The target is a nucleotidyltransferase family protein from Hallerella, whose residues are written without a prefix: MTAKMQITPTALGISEKSMAILLQILNAQPHICYAKIFGSREKGNYKEGSDIDLCLFVDNEFPIKNKLHMMRAFEESSLPYKVDLLIFSELQNENLKEHIELVGKTIYERAN

The starting antibody Fv has heavy (H:) and light (L:) chains, each numbered sequentially: VH: EVQLQQSGAELVRPGSSVKISCKGSGYTFTDSVMNWVKQRPGQGLEWIGQISPGYGATNYNGKFKGKATLTADKSSSTAYMQLSSLTSEDSAVYFCASTDLGSPVLRTFWGQGTSVTVSS VL: DIVLTQSPASLTVSLGQRATISCRASESRIYDPSYRMHWYQQKPGQPPKLLIYRASNLASGIPARFSGSGSRTDFTLTINPVEADDVATYYCQQRWADQLTFGGGTKLEIK

Folding the sequences together gives this model.
């Protein structure tokens, strides 16, 4: 992914191995425009073992059932963290949406 | 009311560096993002990058990686942009612009601009 | 990255007429009903000023003769009627992922 991720895994408190697992699961799903990490890991105030807050920005063709498939994939992986998965278009809290938009860190963007 | 006060005009030599400040008041500095924008004479607006002052997290336009460095000092509510290895192409007006995070209405405030002239 | 293409590059209208400025995005923020397309006005020697946010909402203190519309990739700023105070350059702005982009600008002049 050329130039779309500007922050290293270490800056998020996530090992290179764990980041690779996250990216592999994300890249296996069609219709994800990009994905952002937010919350304590994005802000740099995380604690050891903190959950990963991940928000997907999906197009209109993303099947809702694929969210469950991804959650299962994260749980069955060797990730040492729980992944809290949100879909941006499903959020109703405008303050949270604006926060994720402005301060969330993009870790994945689909290839054209 | 919200104000962004930028530092004064700079006349500098090629190859040098310059650091521009942007002091915010009338809002919560750490509950916002600060963007920096370049405008050459007679030309449009070009985004340089942003900083989240609360945590110092930055995102840059790839064109400006290595040229611009964004920092912030929470205690003085001041954001900074350093431009390095200056050339005549860096001669422009530079704006800071802050966007509030906690408002249901989009609120964006702009500084007055800082002119940088790189003499050849 | 996203590219915002504005047209026309410049526009001359008579006082009281309608001005229409277009902005086309290279990607659609389809996941966001507001698309978060914003419009700015910049008068000579001044910083930009927010006019329209989230495609169609007037910013505070902006007169109702300014309006915004559009969806997906095609957005329009309308000024109706045009007044002498509207001589300025107008920019659209949008974010995609971590990148913020401005359109190239449209200069409005009065005949």
């Amino acid at each position: 992914m050329t130039a779309k991720m500007q922050i290293t895994p270490t800056a998020l408190g996530i090992s290179e191995k764990s980041m690779a697992i996250l990216l592999q699961i994300l890249n296996a799903q069609p219709h994800i425009c990009y994905a952002k990490i937010f919350g304590s890991r994005e802000k740099g105030n995380y604690k050891e073992g903190s959950d990963i807050d991940l928000c997907l920005f999906v197009d209109n063709e993303f099947p809702i059932k694929n969210k469950l498939h991804m959650m299962r994939a994260f749980e069955e992986s060797s990730l040492p963290y729980k992944v809290d998965l949100l879909i941006f278009s499903e959020l109703q809290n405008e303050n949270l949406k604006e926060h994720i938009e402005l301060v969330g860190k993009t870790i994945y963007e689909r290839a054209n | 009311e919200v104000q962004l006060q930028q530092s004064g005009a700079e006349l500098v030599r090629p190859g040098s560096s310059v650091k521009i400040s942007c002091k915010g008041s009338g809002y919560t500095f750490t509950d916002s993002v600060m963007n920096w924008v370049k405008q050459r004479p007679g030309q449009g607006l070009e985004w340089i990058g942003q900083i989240s002052p609360g945590y110092g997290a930055t995102n840059y336009n790839g064109k400006f990686k290595g040229k611009a460095t964004l920092t912030a000092d929470k205690s003085s509510s001041t954001a900074y942009m350093q431009l390095s290895s200056l050339t005549s192409e860096d001669s422009a007006v530079y704006f800071c612009a802050s966007t509030d995070l906690g408002s249901p209405v989009l609120r964006t405030f702009w500084g007055q601009g800082t002119s940088v002239t790189v003499s050849s | 990255d996203i590219v915002l293409t504005q047209s026309p590059a410049s526009l001359t209208v008579s006082l009281g007429q309608r001005a229409t400025i277009s902005c086309r995005a290279s990607e659609s923020r389809i996941y966001d009903p507001s698309y978060r397309m914003h419009w700015y006005q910049q008068k000579p020697g001044q910083p930009p000023k927010l006019l329209i946010y989230r495609a169609s909402n007037l910013a505070s203190g902006i007169p109702a003769r300014f309006s915004g519309s559009g969806s997906r990739t095609d957005f329009t700023l309308t000024i109706n009627p045009v007044e002498a105070d509207d001589v300025a350059t107008y920019y659209c702005q949008q974010r995609w992922a971590d990148q913020l982009t401005f359109g190239g600008g449209t200069k409005l002049e009065i005949k």

Every structure and binding effect here is computed, and none is measured.

Problem: What happens when H:P104G replaces a proline in CDR-H3 with glycine?

Solution: H:P104G is predicted to bind more tightly and becomes the baseline. H:Pro104 only grazes Asn95, whereas the glycine backbone hydrogen-bonds to Asn95 and Glu98 on a target helix. Glycine has the amide hydrogen and flexibility that proline lacks, which probably lets the loop settle there. Elsewhere, the salt bridge to Glu101 passes from L:Arg29 to L:Arg36.

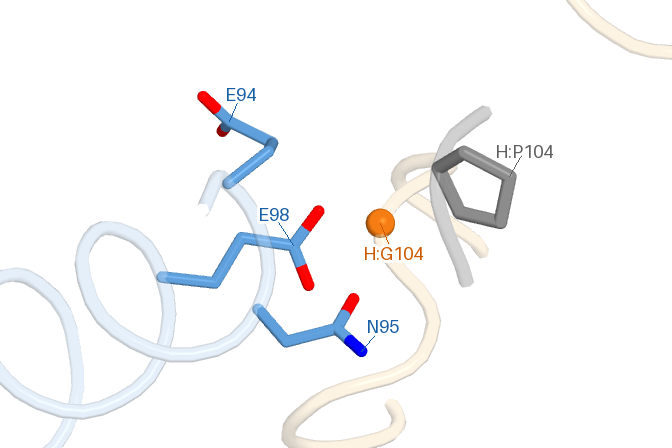
H:P104G is shown with Glu94, Asn95 and Glu98, with the old side chain gray, the new orange and the target residues blue. The close-ups each come from a single predicted structure, whose polar contacts are dashed; the discussion ignores those that don't recur across predictions.

Problem: How does H:S52I/H:T99I/L:P33L fare, with larger hydrophobic side chains in CDR-H2, CDR-H3 and CDR-L1?

Solution: This mutant is predicted to bind far more weakly. The isoleucines turn glancing contacts with Val103 and Leu102 into close ones, but L:Leu33 loses the proline's faint touch on Ser89. The pose shifts, and L:Arg36 loses its salt bridge to Glu94. Added bulk may displace the binder, though no single swap can be blamed.

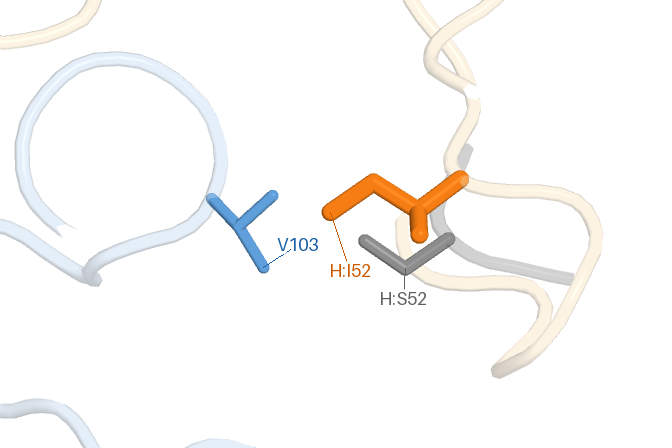
H:S52I is shown beside Val103.

Problem: What does H:Q50W/H:G102S/L:R36Y/L:R54K do?

Solution: It is predicted to bind much more weakly, and no reliable pose emerges. In the baseline, H:Gln50 hydrogen-bonds to the Leu102 backbone and the H:Gly102 backbone to Asn95, while the arginines pair with Glu94, Glu98 and Glu101. Disturbing this polar network is a plausible cause.

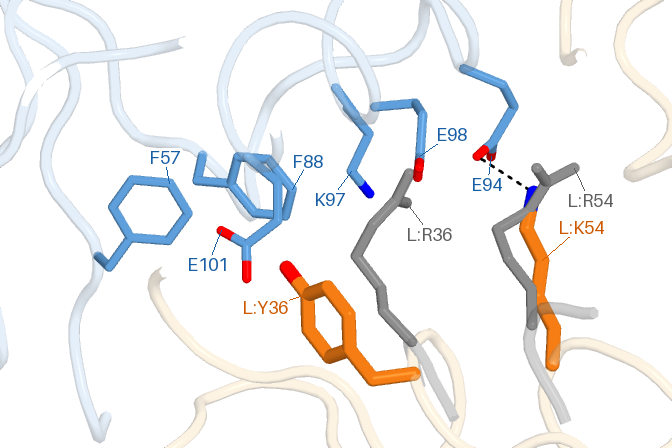
L:R36Y/L:R54K is shown with Phe88, Glu94, Glu98 and Glu101.

Problem: What comes of an aromatic ring in CDR-H2, through H:A57Y?

Solution: Predicted binding is about the same, so the baseline stays. H:Ala57 just brushes Lys105, while tyrosine lies against Lys105 and Val103 and hydrogen-bonds to the Val103 backbone. H:Tyr55 also gains contact with His99 and Val103. The contacts do not explain why these additions bring no benefit.

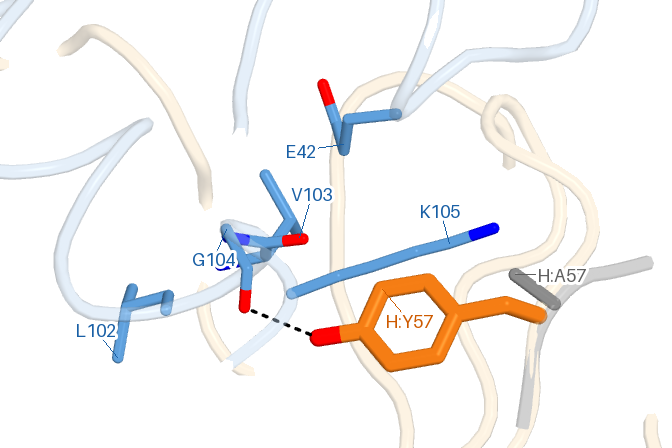
H:A57Y is shown near Val103, Gly104 and Lys105.

Problem: What if CDR-H2 and CDR-L1 change together, as H:Q50R/L:Y31I/L:S34N/L:R36N?

Solution: The combination is predicted to bind far more weakly. H:Arg50 keeps the hydrogen bond to the Leu102 backbone, and L:Ile31 keeps the backbone pairing with Val58. However, L:Asn34 loses serine's hydrogen bond to Lys97, and neutral L:Asn36 touches Glu101 without arginine's salt bridges to it and Glu94. These polar losses may outweigh new contacts from L:Tyr35.

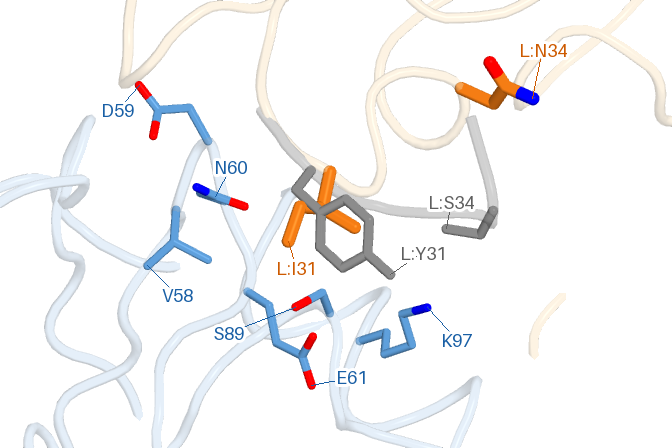
L:Y31I/L:S34N is shown with Val58, Asp59, Asn60, Ser89 and Lys97.

Problem: How does the interface respond to L:I30K in CDR-L1?

Solution: L:I30K is predicted to bind much more weakly and cannot be placed with confidence. L:Ile30 nestles against Cys33, Tyr34 and Phe57, a largely nonpolar patch on the target's strands. Lysine would probably have to shed water there with no opposite charge to repay the cost.

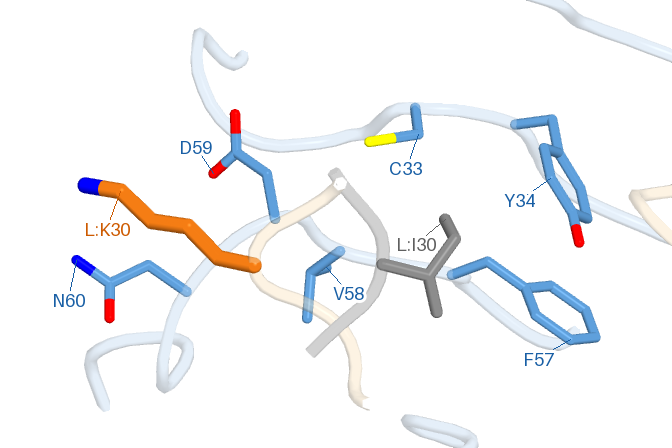
L:I30K is overlaid on the baseline pose beside Cys33, Tyr34 and Phe57.

Problem: Where does H:V105K/L:Y31L/L:W96Y/L:A97S leave the design?

Solution: It is predicted to bind about as tightly as the baseline and is not kept. H:Lys105, like valine, scarcely reaches Glu98, and L:Leu31 preserves the backbone bond to Val58. In CDR-L3, L:Tyr96 stays on Tyr34 but loses tryptophan's contacts with Cys33 and Glu109, while L:Ser97 adds hydrogen bonds to Thr106 and Glu109. Gains and losses may cancel.

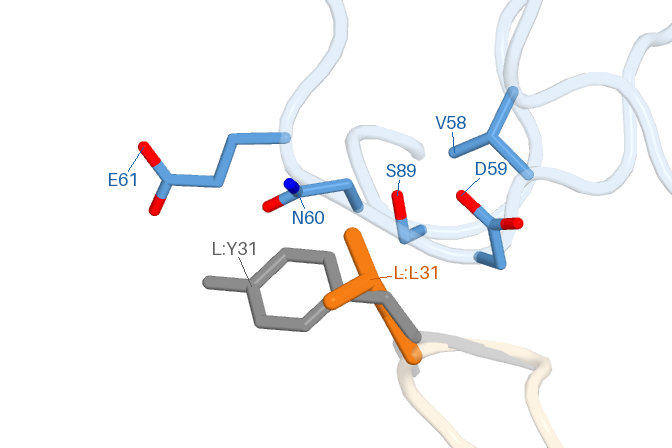
L:Y31L is shown with Val58, Asn60, Glu61 and Ser89.

Problem: What follows from H:Y55L/H:G104N/L:R95H/L:D98N?

Solution: Predicted binding is far weaker, and the pose is uncertain. In the baseline, H:Tyr55 touches Lys43 and H:Gly104 hydrogen-bonds to Asn95 and Glu98. In CDR-L3, L:Arg95 rests on Glu101 and Leu102, while L:Asp98 pairs with Lys36 and hydrogen-bonds to Thr106. Losing glycine's flexibility or the CDR-L3 contacts could matter, but their effects cannot be separated.

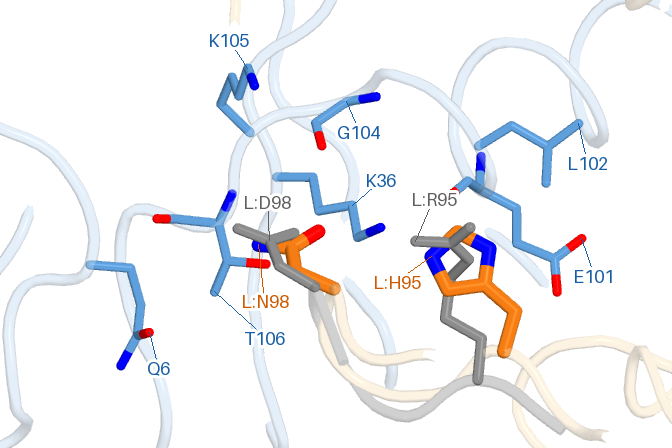
L:R95H/L:D98N is overlaid on the baseline pose near Lys36, Glu101, Leu102 and Thr106.

Problem: What is the effect of H:S52I/H:G54R/H:Y55D/L:W96Y?

Solution: This mutant is predicted to bind more tightly, and all its swaps enter the baseline. H:Ile52 sits against Val103, which serine hardly reaches, and H:Asp55 trades tyrosine's Lys43 contact for a salt bridge to Lys105. H:Arg54 finds no lasting partner, and L:Tyr96 retains only Tyr34. Elsewhere, L:Tyr35 settles onto Phe88, Lys97 and Glu101. The credit belongs to the set as a whole.

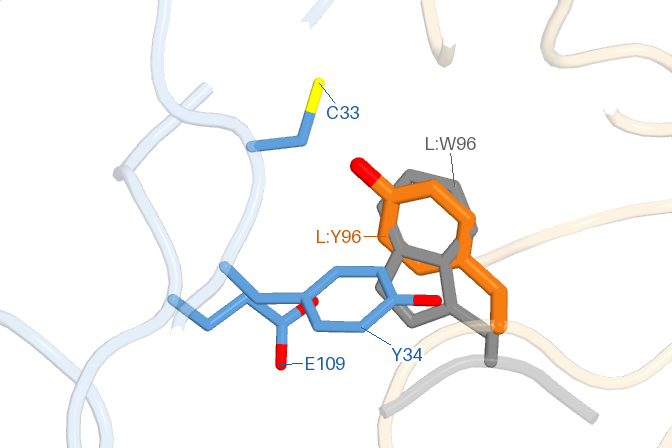
L:W96Y is shown with Cys33, Tyr34 and Glu109.

Problem: What happens when L:Y96V shrinks that CDR-L3 side chain?

Solution: With valine, the design is predicted to bind more weakly. L:Tyr96 leans on Tyr34, but L:Val96 only skims it, and new CDR-H3 backbone bonds to Glu98 do not compensate. Since tryptophan also reaches Tyr34, the position seems to suit a large aromatic ring.

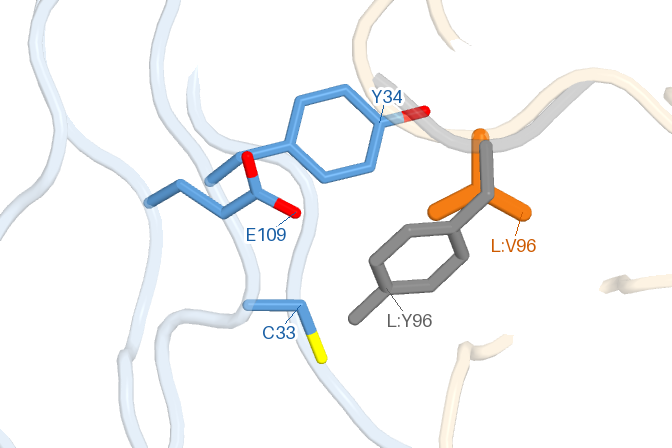
L:Y96V is shown beside Cys33, Tyr34 and Glu109.

Problem: How does H:G102R/L:Y31D/L:R54I, which redistributes charge, compare?

Solution: It is predicted to bind far more weakly, with no dependable pose. In the baseline, the backbones of H:Gly102 and L:Tyr31 bond to Asn95 and Val58, respectively, and L:Arg54 pairs with Glu94. Isoleucine cannot form that salt bridge, arginine may crowd CDR-H3, and aspartate may be repelled near Asp59 and Glu61.

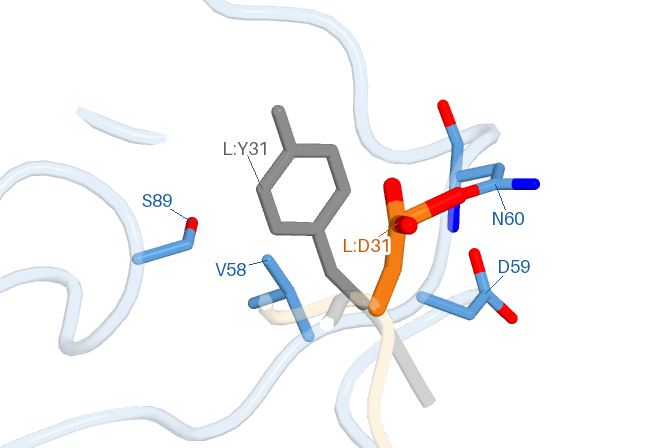
L:Y31D is shown with Val58, Asp59, Asn60 and Ser89.

Problem: What does moving a side-chain branch with L:I30L do?

Solution: Predicted binding is essentially unchanged, and isoleucine stays. Leucine covers the same Cys33, Tyr34 and Phe57. Set beside the lysine result, this suggests that hydrophobic character matters more here than exact shape.

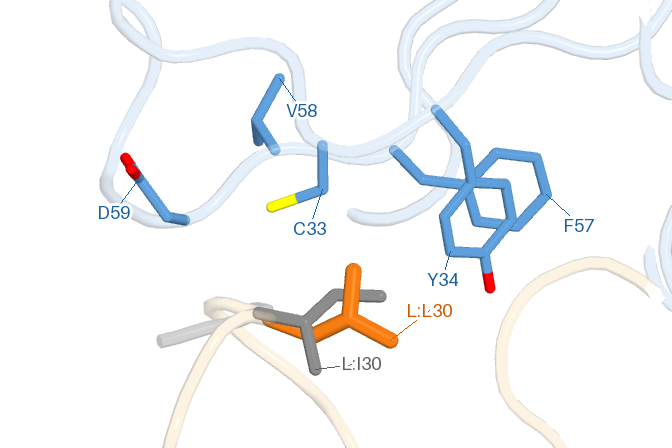
L:I30L is shown against Cys33, Tyr34 and Phe57.

Problem: What should we expect of H:D55S/H:L101I/L:Y35V?

Solution: The mutant is predicted to bind much as before and is not adopted. H:Ser55 gives up the Lys105 salt bridge, and L:Val35 loses Phe88, Lys97 and Glu101. H:Ile101 keeps Val103 and exchanges Leu102 for His99. New CDR-H3 backbone bonds to Glu98 may offset the losses, or the lost contacts may contribute little.

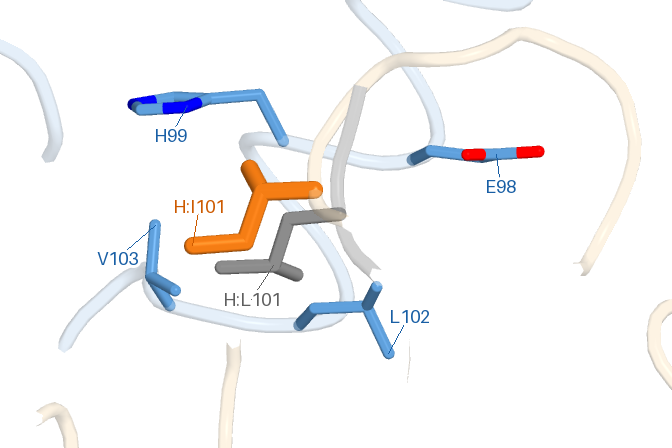
H:L101I is shown with Glu98, His99, Leu102 and Val103.

Problem: What results from L:R36S/L:R54P/L:R95D, with a swap in each light-chain CDR?

Solution: Much weaker binding is predicted, and the pose is unresolved. In the baseline, L:Arg36 and L:Arg54 form salt bridges to Glu101 and Glu94, respectively, and L:Arg95 lies against Glu101. Removing positive charge and adding an acid probably suits this acidic helix poorly, and proline may also distort CDR-L2.

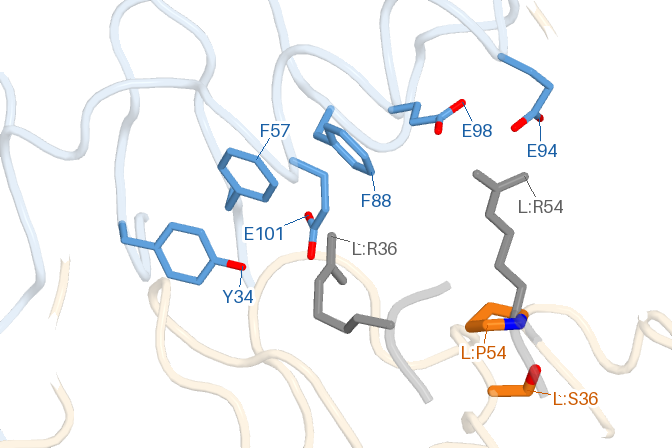
L:R36S/L:R54P is overlaid on the baseline pose with Phe57, Glu94, Glu98 and Glu101.

Problem: How does H:A57Y/L:Y31V/L:P33L turn out?

Solution: It is predicted to bind more tightly and becomes the baseline. H:Tyr57 reaches Ile7 and Lys105, where alanine only grazes Lys105. L:Val31 leaves tyrosine's partners, Val58 and Ser89, for Tyr34 and Phe57, while L:Leu33, like proline, has no stable contact. L:Arg29 gains a salt bridge to Glu61, although L:Asp98 loses its bridge to Lys36 and L:Ile30 leaves Tyr34. A better CDR-L1 fit may contribute, but no swap is isolated.

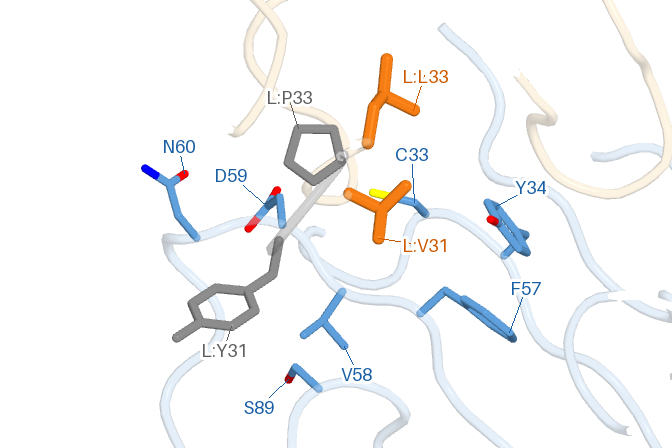
L:Y31V/L:P33L is shown with Tyr34, Phe57, Val58 and Ser89.

The best design carries H:S52I/H:G54R/H:Y55D/H:A57Y/H:P104G/L:Y31V/L:P33L/L:W96Y and is predicted to bind far more tightly than the start: VH: EVQLQQSGAELVRPGSSVKISCKGSGYTFTDSVMNWVKQRPGQGLEWIGQIIPRDGYTNYNGKFKGKATLTADKSSSTAYMQLSSLTSEDSAVYFCASTDLGSGVLRTFWGQGTSVTVSS VL: DIVLTQSPASLTVSLGQRATISCRASESRIVDLSYRMHWYQQKPGQPPKLLIYRASNLASGIPARFSGSGSRTDFTLTINPVEADDVATYYCQQRYADQLTFGGGTKLEIK

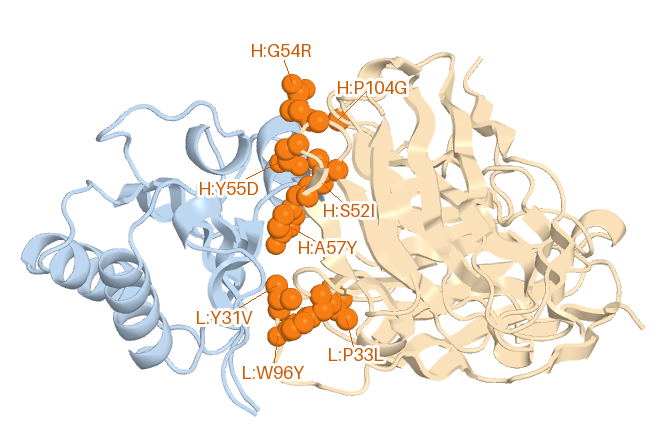
The final complex has the target in pale blue and the binder in pale orange, with changed side chains as orange spheres.

The predictions favor positive charge facing Glu94, Glu98 and Glu101, supplied by L:Arg36 and L:Arg54 with L:Arg95 alongside, and a flexible H:Gly104 whose backbone can bond to that helix. Around Tyr34 and Phe57, they favor an aliphatic residue at L:30 and an aromatic one at L:96, joined in the best design by L:Val31. Hydrophobic H:Val33, H:Ile52 and H:Leu101 cover Leu102 and Val103. H:Asp55 and H:Tyr57 meet Lys105, though neither is shown to help alone.

The clearest things to avoid are lysine at L:30, valine at L:96 and proline at H:104. Every mutant that replaces L:Arg36, L:Arg54, L:Arg95, H:Gln50, H:Thr99 or H:Gly102 is also predicted to bind far more weakly, so these are best kept, although each changes only in company with other swaps.